The target is an HTH araC/xylS-type domain-containing protein from Nitrospira sp. KM1: MGIPFSQYLTSIRITKAKLLLTGEGLSVTDVATMLGFSDSFAFSHFFKRIEGCSPSAFKRRQTSRYDLNYKMMAL

The starting binder is an antibody Fv: VH: EVQLVESGGDLVKPGGSLKLSCAASGFPFSVYYMSWVRQTPDKRLEWVATIKHDGSSTYYPDTVKGRFTISRDNAKNTLYLQMSSLKSEDTAMYYCTRALYFGDSKWILYTYWGQGTSVTVSS VL: NIMMTQSPSSLAVSAGEKVTMNCKSSQSLLNSKIKKNLLAWYQQKPGQSPKLLIYWASSRRSGVPDRFTGSGSGTDFTLTISSVQTEDLAVYYCHQGLSVSSSTFGGGTKLEIK

A model of the two together, with the target as the first chain:
Amino acid sequence: MGIPFSQYLTSIRITKAKLLLTGEGLSVTDVATMLGFSDSFAFSHFFKRIEGCSPSAFKRRQTSRYDLNYKMMAL
Amino acid sequence: EVQLVESGGDLVKPGGSLKLSCAASGFPFSVYYMSWVRQTPDKRLEWVATIKHDGSSTYYPDTVKGRFTISRDNAKNTLYLQMSSLKSEDTAMYYCTRALYFGDSKWILYTYWGQGTSVTVSS
Amino acid sequence: NIMMTQSPSSLAVSAGEKVTMNCKSSQSLLNSKIKKNLLAWYQQKPGQSPKLLIYWASSRRSGVPDRFTGSGSGTDFTLTISSVQTEDLAVYYCHQGLSVSSSTFGGGTKLEIK
């Protein structure tokens, strides 16, 4: 039983979102646009569903621990 | 702490070949498009090649199409540029770049650049 | 082919002065799908590689000082530095990246500090 295709696509999108928010330092609104969301609300809903926090909260909280958390996720 | 380290630049004669490498670290290499951009002695910047994150598509301007091949090894976090039939006009500093690239009508930003590797094509 | 034309080719100012440099494209850079102009500005300091300053004509990348302002739309774009600092000595390049197969830089504007 393999990983569902939709789950695979979601993991790629969330990884890109995290990198754009913290690694590139882009605004939440611009990240939503770059990832093809219709608006920043749709992006925030998607991100919160997967990560358990808003994109803005993630951007603020992850600065000091980003590399460790990212490596453990091994996406 | 994103790092892009180019190597393999050299002096070669016209008609010669050279393979450039770019070692990437500090980011998930396999999710990014990568590009080569060169800077000629007159300081002009020219896009040279782009490769999709999984290596499935490559893109070139007419100036190098058929002579240059971009490739990647995602297991080694390494980008390559194979250059052949080199001309004096190919003399430049070659930069490895990380690109932001999304959507169907794709657009590109070069968000990180290495220090470059120098290629000189001269008799 | 999209031509990118920058002016002036060089200029010299004293620290603290305001500078404006221009970029023109031969075609509109407006992407109708996202309503953004696909114009970027890169800064290259002496002996360094280029760095992205401004994307989408007017969005500053994180860490770029607010004295740098990008503006313009369609085919006409400007980069303004409101109070030039000595570390702003660089060549500034505009860039269009409308597709994977269309990526063109302007010829650059060299900024010197008197």

The site centers on a target loop, Gly23 to Ser27, which carries the acidic Glu24. The flanking helices supply Leu19 and Leu20 on one side and Asp30, Thr33, Met34 and Leu35 on the other. CDR-H3 meets Leu20, Glu24 and Met34, while CDR-L2 and the adjoining framework cover the stretch from Glu24 to Met34.

Numbering is sequential along each chain. Binder residues are marked VH or VL, and unmarked residues belong to the target. All structures and binding outcomes here come from computation, not measurement.

The first design combines VH L100I in CDR-H3 with VL S62Q in CDR-L2. VH Leu100 rests against Leu20 and Glu24, and VL Ser62 against Gly25. The variant's affinity is estimated to be close to that of the starting binder, which remains the current lead. VH Ile100 keeps only Glu24, VL Gln62 adds a main-chain hydrogen bond to Gly25, and VH Pro28 and VH Trp107 lose their packing. The gain and the losses may cancel.

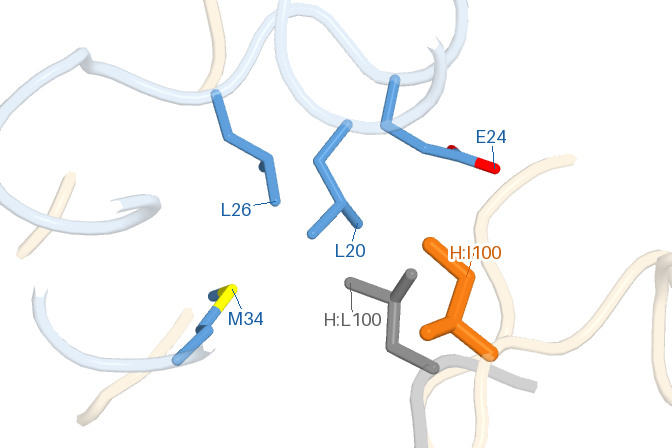
VH L100I near Leu20, Glu24, Leu26 and Met34, with the old side chain gray, the new one orange and target residues blue. In every panel, a dashed line is a polar contact in that particular model; the text goes by what most predictions agree on, which may be fewer bonds.

The next design carries VH F102L and VH G103D in CDR-H3 and VL L38V in CDR-L1. Of the original residues, only VH Phe102 steadily touches the target, at Leu20, Met34 and Leu35. The model estimates that these replacements boost binding, and the design becomes the current lead. VH Leu102 retains just Met34, and the other new residues find no steady partner, so the contacts do not explain the gain.

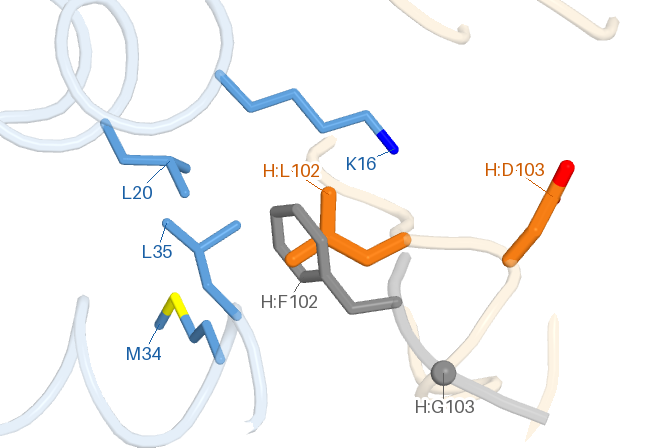
VH F102L and VH G103D with Lys16, Leu20, Met34 and Leu35.

VH R98S replaces a CDR-H3 arginine that forms a salt bridge with Glu24 and a hydrogen bond to the Gly23 backbone. Carrying it, the Fv is predicted to be a much weaker binder than the current lead. VH Ser98 makes no lasting contact, although VH Tyr112 takes over the bond to Gly23. Because the replacement stands alone, it suggests that Glu24 needs a long, positively charged partner here.

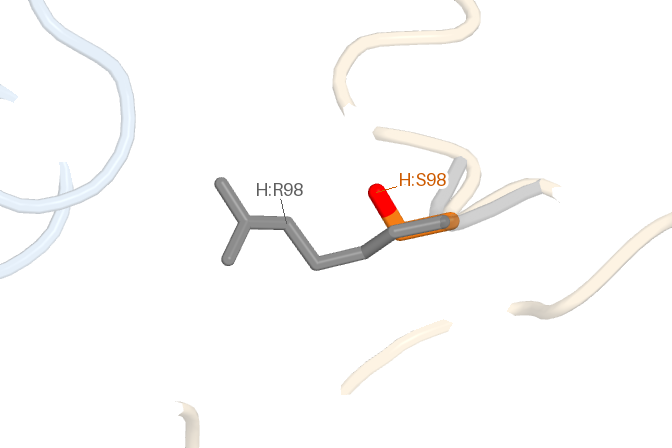
VH R98S, with the earlier binder superimposed on the new pose and no target residue near enough to draw.

VL Y55I and VL R61T come next. The framework residue VL Tyr55 lies against Leu26 and Asp30 and hydrogen bonds to the latter, while VL Arg61 holds Glu24 by a salt bridge and a bond to its backbone. With this pair, predicted binding gets much worse. The binder can no longer be placed reliably, so its new contacts are unknown. Removing partners of both acidic residues at once is a plausible cause.

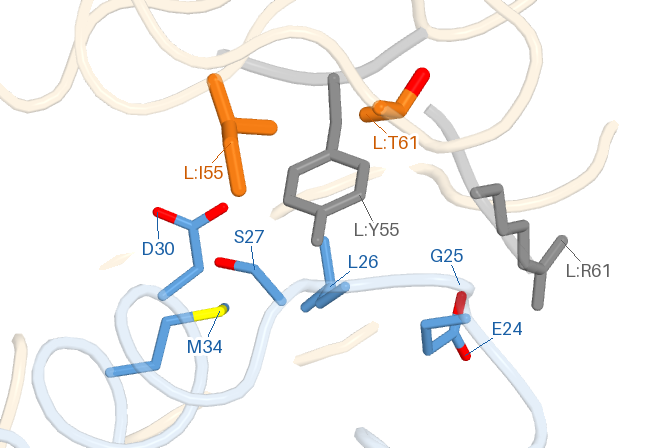
VL Y55I and VL R61T with Glu24, Leu26, Ser27 and Asp30.

Another design joins VH P28L in CDR-H1 to VL S59I and VL S62G in CDR-L2. In the current lead, VH Pro28 touches Leu19, VL Ser59 hydrogen bonds to Asp30, and VL Ser62 sits against Gly25, bonded backbone to backbone. Introducing these replacements is expected to lower binding sharply. No dependable structure of the complex emerges. Isoleucine lacks the hydroxyl that serves Asp30, and losing a proline or adding a glycine may loosen a loop, but these effects cannot be separated.

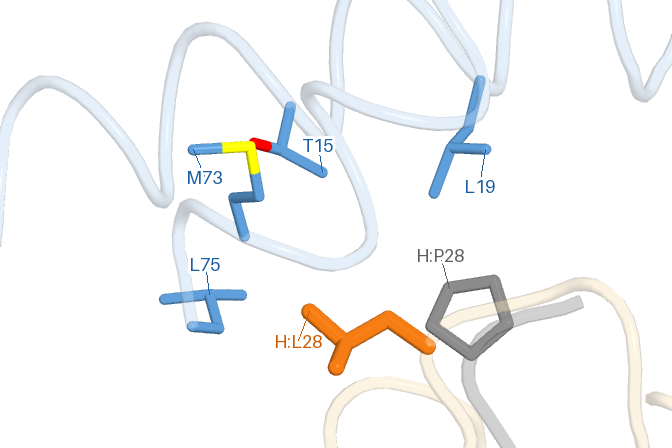
VH P28L with Thr15, Leu19, Met73 and Leu75.

VH Y32W, VH L100G and VL S59P are tested together. VH Tyr32 in CDR-H1 grazes Leu19 and Glu24, VH Leu100 lies on Leu20 and Met34, and VL Ser59 bonds to Asp30. The prediction for this binder is that the changes make it bind far worse. Its position on the target is uncertain. Glycine removes a hydrophobic side chain, proline removes a hydroxyl and tryptophan adds bulk, and any of these could be responsible.

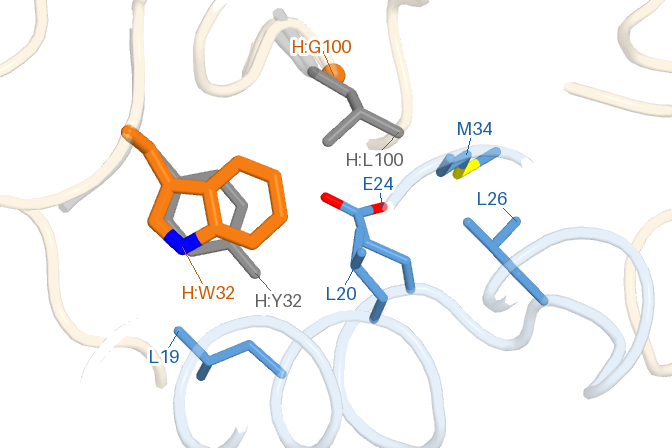
VH Y32W and VH L100G, superimposed on the earlier design's pose, with Leu19, Leu20, Glu24 and Met34.

The following design has VH F27V, VH L100Y and VL R61N. VH Phe27 has no steady target contact, whereas VH Leu100 meets Leu20 and Met34, and VL Arg61 pairs with Glu24. The variant's affinity is estimated to be far lower than that of the current lead. The modelled complex is too uncertain to assign contacts. Tyrosine may be too large for VH position 100, and asparagine offers neither the reach nor the charge of arginine.

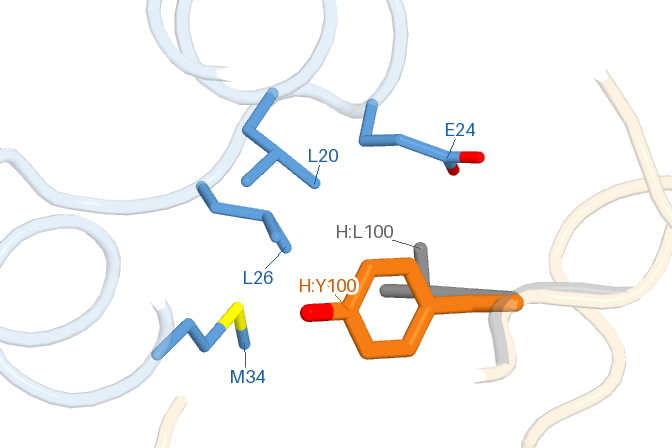
VH L100Y, superimposed on the earlier design's pose, with Leu20, Glu24, Leu26 and Met34.

VH Y101R changes a CDR-H3 tyrosine that makes no consistent contact with the target. The model estimates that it strengthens binding, and it joins the current lead. VH Arg101 only brushes Leu75, but in CDR-L1, VL Ile34 now packs against Thr33 and VL Lys36 forms a salt bridge with Asp30. The benefit is probably indirect, perhaps through a shift in how the loops settle on the target.

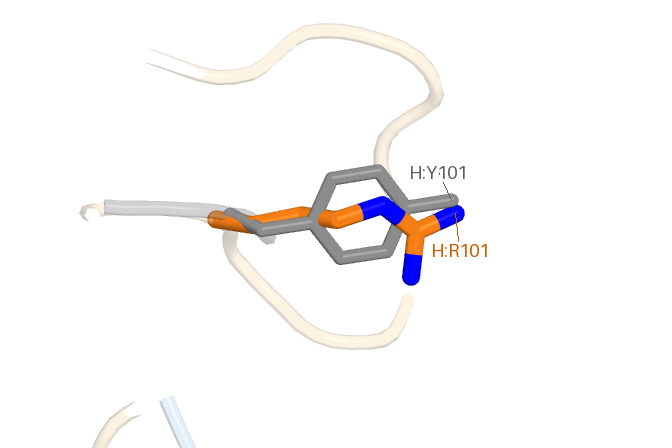
VH Y101R, with the earlier binder superimposed on the new pose and no target residue within drawing range.

VL I34L alters the branching of the side chain that lies against Thr33. Carrying it, the Fv is predicted to bind about as well as the current lead, which is retained. VL Leu34 touches Thr33 only lightly, and CDR-H1 loses packing against Tyr70 and Leu75. These particular contacts therefore seem to contribute little.

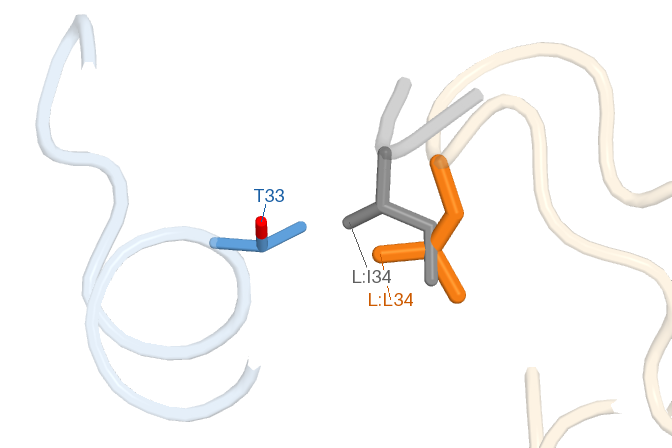
VL I34L beside Thr33.

VH S105Q in CDR-H3 is paired with VL S62D. VH Ser105 has no steady partner, while VL Ser62 rests on Gly25 and hydrogen bonds to its backbone and to Lys59. With these replacements, predicted binding gets better, and both are carried forward. VH Gln105 reaches the Met34 backbone with a hydrogen bond. VL Asp62 keeps the packing and main-chain bond at Gly25 and forms a salt bridge with Lys59, and VH Val31 gains contact with Ala74. Longer reach and complementary charge may both help.

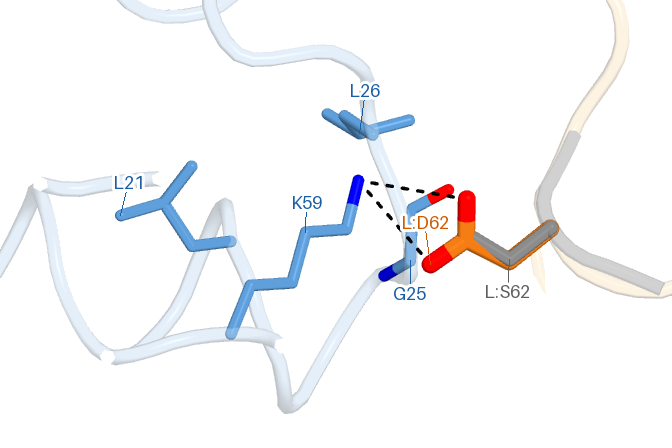
VL S62D with Leu21, Gly25, Leu26 and Lys59.

The next design makes VH R98K and VH L100V. VH Arg98 engages Glu24 and the Gly23 backbone, and VH Leu100 now contacts Leu20, Glu24 and Met34. Introducing the pair is expected to raise binding, so this design becomes the current lead. VH Lys98 preserves the salt bridge that serine loses, and VH Val100 lies against Glu24. VH Leu102 gains Leu20 and VH Tyr112 settles against Gly23, bonding to its backbone, although CDR-H1 gives up some packing. The smaller side chains may let CDR-H3 seat more closely while keeping its charge, but neither can be credited alone.

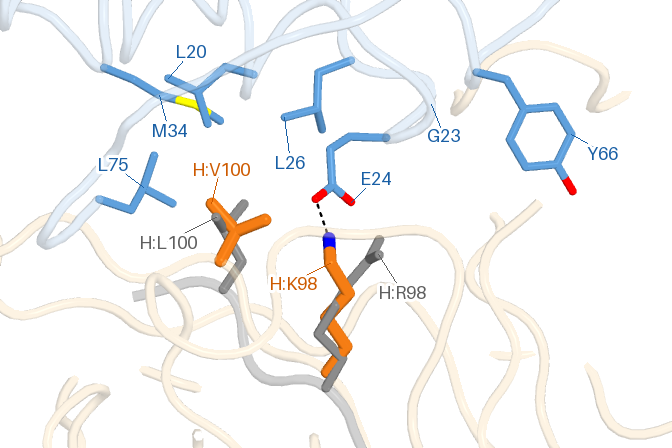
VH R98K and VH L100V with Leu20, Gly23, Glu24, Leu26 and Met34.

VH Y112D and VL W56T each replace an aromatic residue. VH Tyr112 holds Gly23, and VL Trp56 in CDR-L2 spans Asp30, Thr33 and Met34. The prediction is that they make the Fv bind far worse than the current lead. VH Asp112 places a negative charge near Glu24, and VL Thr56 scarcely reaches Asp30. Charge repulsion and lost coverage of the helix probably outweigh the new contacts made by CDR-H1.

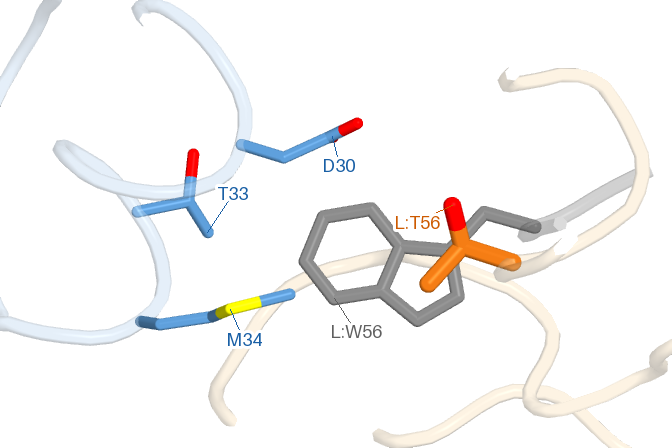
VL W56T with Asp30, Thr33 and Met34.

VH W107Y and VL D62N change a CDR-H3 tryptophan lying on Met34 and the aspartate that meets Gly25 and Lys59. The variant's affinity is estimated to be much lower than that of the current lead. VH Tyr107 only grazes Met34, and VL Asn62 keeps its Gly25 contacts but touches Lys59 without a salt bridge. Both replacements look conservative, yet ring size, negative charge or both appear to matter.

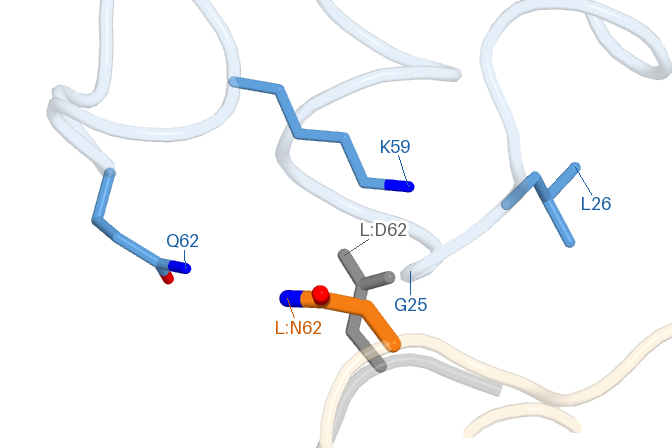
VL D62N with the target's Gly25, Leu26, Lys59 and Gln62.

VH Y32F is combined with VL Y55T. VH Tyr32 now rests on Leu75, while VL Tyr55 covers Leu26 and Asp30 and hydrogen bonds to Asp30 and the Ser27 backbone. The model estimates that the pair diminishes binding. VH Phe32 still meets Leu75, whereas VL Thr55 retains only a hydrogen bond to Asp30, and CDR-H3 loses some packing against Leu20 and Glu24. The missing VL ring is the likelier cause, though it is not tested alone.

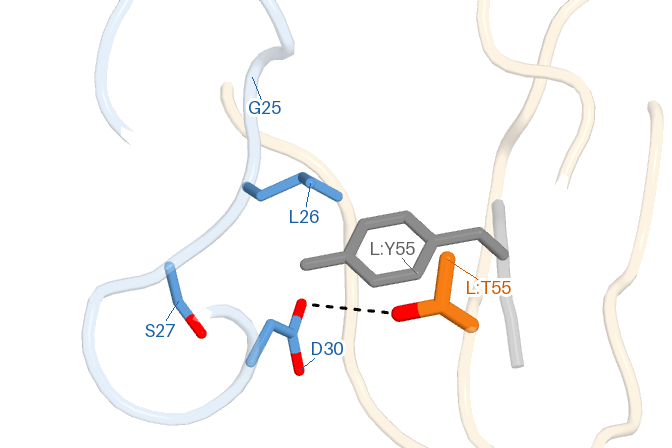
VL Y55T with Gly25, Leu26, Ser27 and Asp30.

Another design carries VH S30A, VL Y55F and VL D62T. VH Ser30 has no steady contact, VL Tyr55 engages Leu26, Ser27 and Asp30, and VL Asp62 engages Gly25 and Lys59. Here, predicted binding gets much worse. VH Ala30 brushes Met73, VL Phe55 keeps the packing without the hydrogen bonds, and VL Thr62 holds Gly25 but loses the salt bridge. Since packing at these positions survives, the lost polar interactions are the probable explanation.

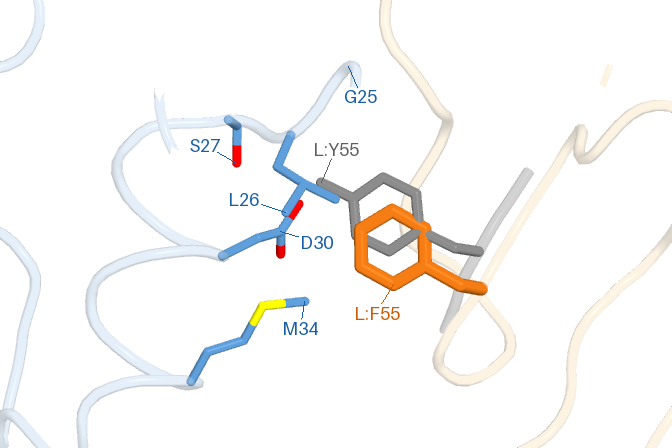
VL Y55F with Gly25, Leu26, Ser27, Asp30 and Met34.

VH Y32D is joined by VH L109Y and VH T111A in CDR-H3. VH Tyr32 contacts Leu75, VH Leu109 lightly touches Leu26, and VH Thr111 both packs against Glu24 and hydrogen bonds to it. Introducing these replacements is expected to lower binding greatly. VH Asp32 brings a like charge close to Glu24, VH Ala111 loses the hydrogen bond, and VH Tyr109 only skims Leu26 and Met34. A less favorable environment for Glu24 is the likely cost.

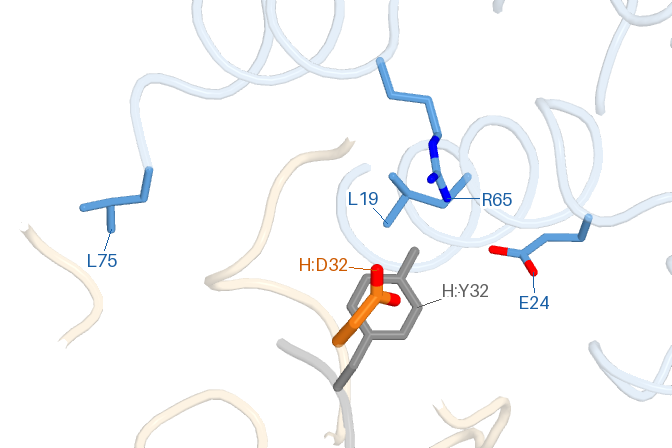
VH Y32D with Leu19, Glu24, Arg65 and Leu75.

The best design overall carries VH R98K, L100V, Y101R, F102L, G103D and S105Q, with VL L38V and S62D. Its interface is modelled with confidence, and it is predicted to bind far better than the starting Fv.

Its sequence is: VH: EVQLVESGGDLVKPGGSLKLSCAASGFPFSVYYMSWVRQTPDKRLEWVATIKHDGSSTYYPDTVKGRFTISRDNAKNTLYLQMSSLKSEDTAMYYCTKAVRLDDQKWILYTYWGQGTSVTVSS VL: NIMMTQSPSSLAVSAGEKVTMNCKSSQSLLNSKIKKNVLAWYQQKPGQSPKLLIYWASSRRDGVPDRFTGSGSGTDFTLTISSVQTEDLAVYYCHQGLSVSSSTFGGGTKLEIK

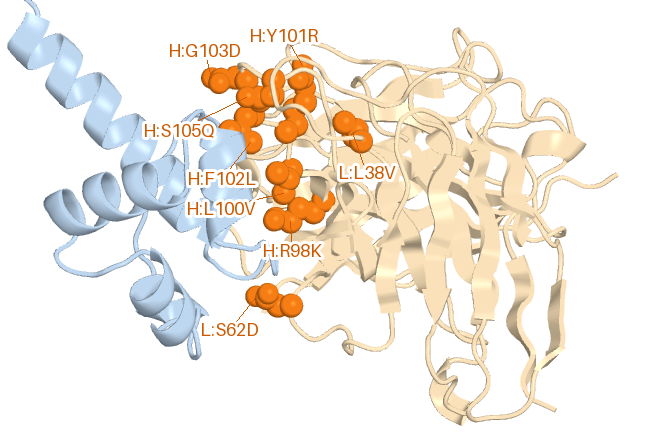
The final complex, with the target pale blue, the binder pale orange and side chains that differ from the start as orange spheres.

Against this target, the predictions favor surrounding Glu24 with positive charge and hydrogen bond donors. The clearest case is VH position 98, where lysine or arginine supplies a salt bridge. VH Thr111 bonds to the same glutamate, while VL Arg61 and VH Tyr112 hold the backbone of its loop. Asp30 is served by hydroxyls from VL Tyr55 and VL Ser59, and Lys59 by an acidic residue at VL position 62.

The hydrophobic surface around Leu20 and Met34 appears to suit tryptophans at VL 56 and VH 107, with modest aliphatic side chains at VH 100 and VH 102. Arginine is favored at VH 101 despite little direct contact, and glutamine at VH 105 can reach the Met34 backbone. The predictions disfavor acidic residues near Glu24, as at VH 32 or VH 112, along with glycine or tyrosine at VH 100 and the trimming of interface aromatics. Apart from the single replacements at VH 98 and VH 101, these preferences are inferred from combined changes and are less certain for any one position.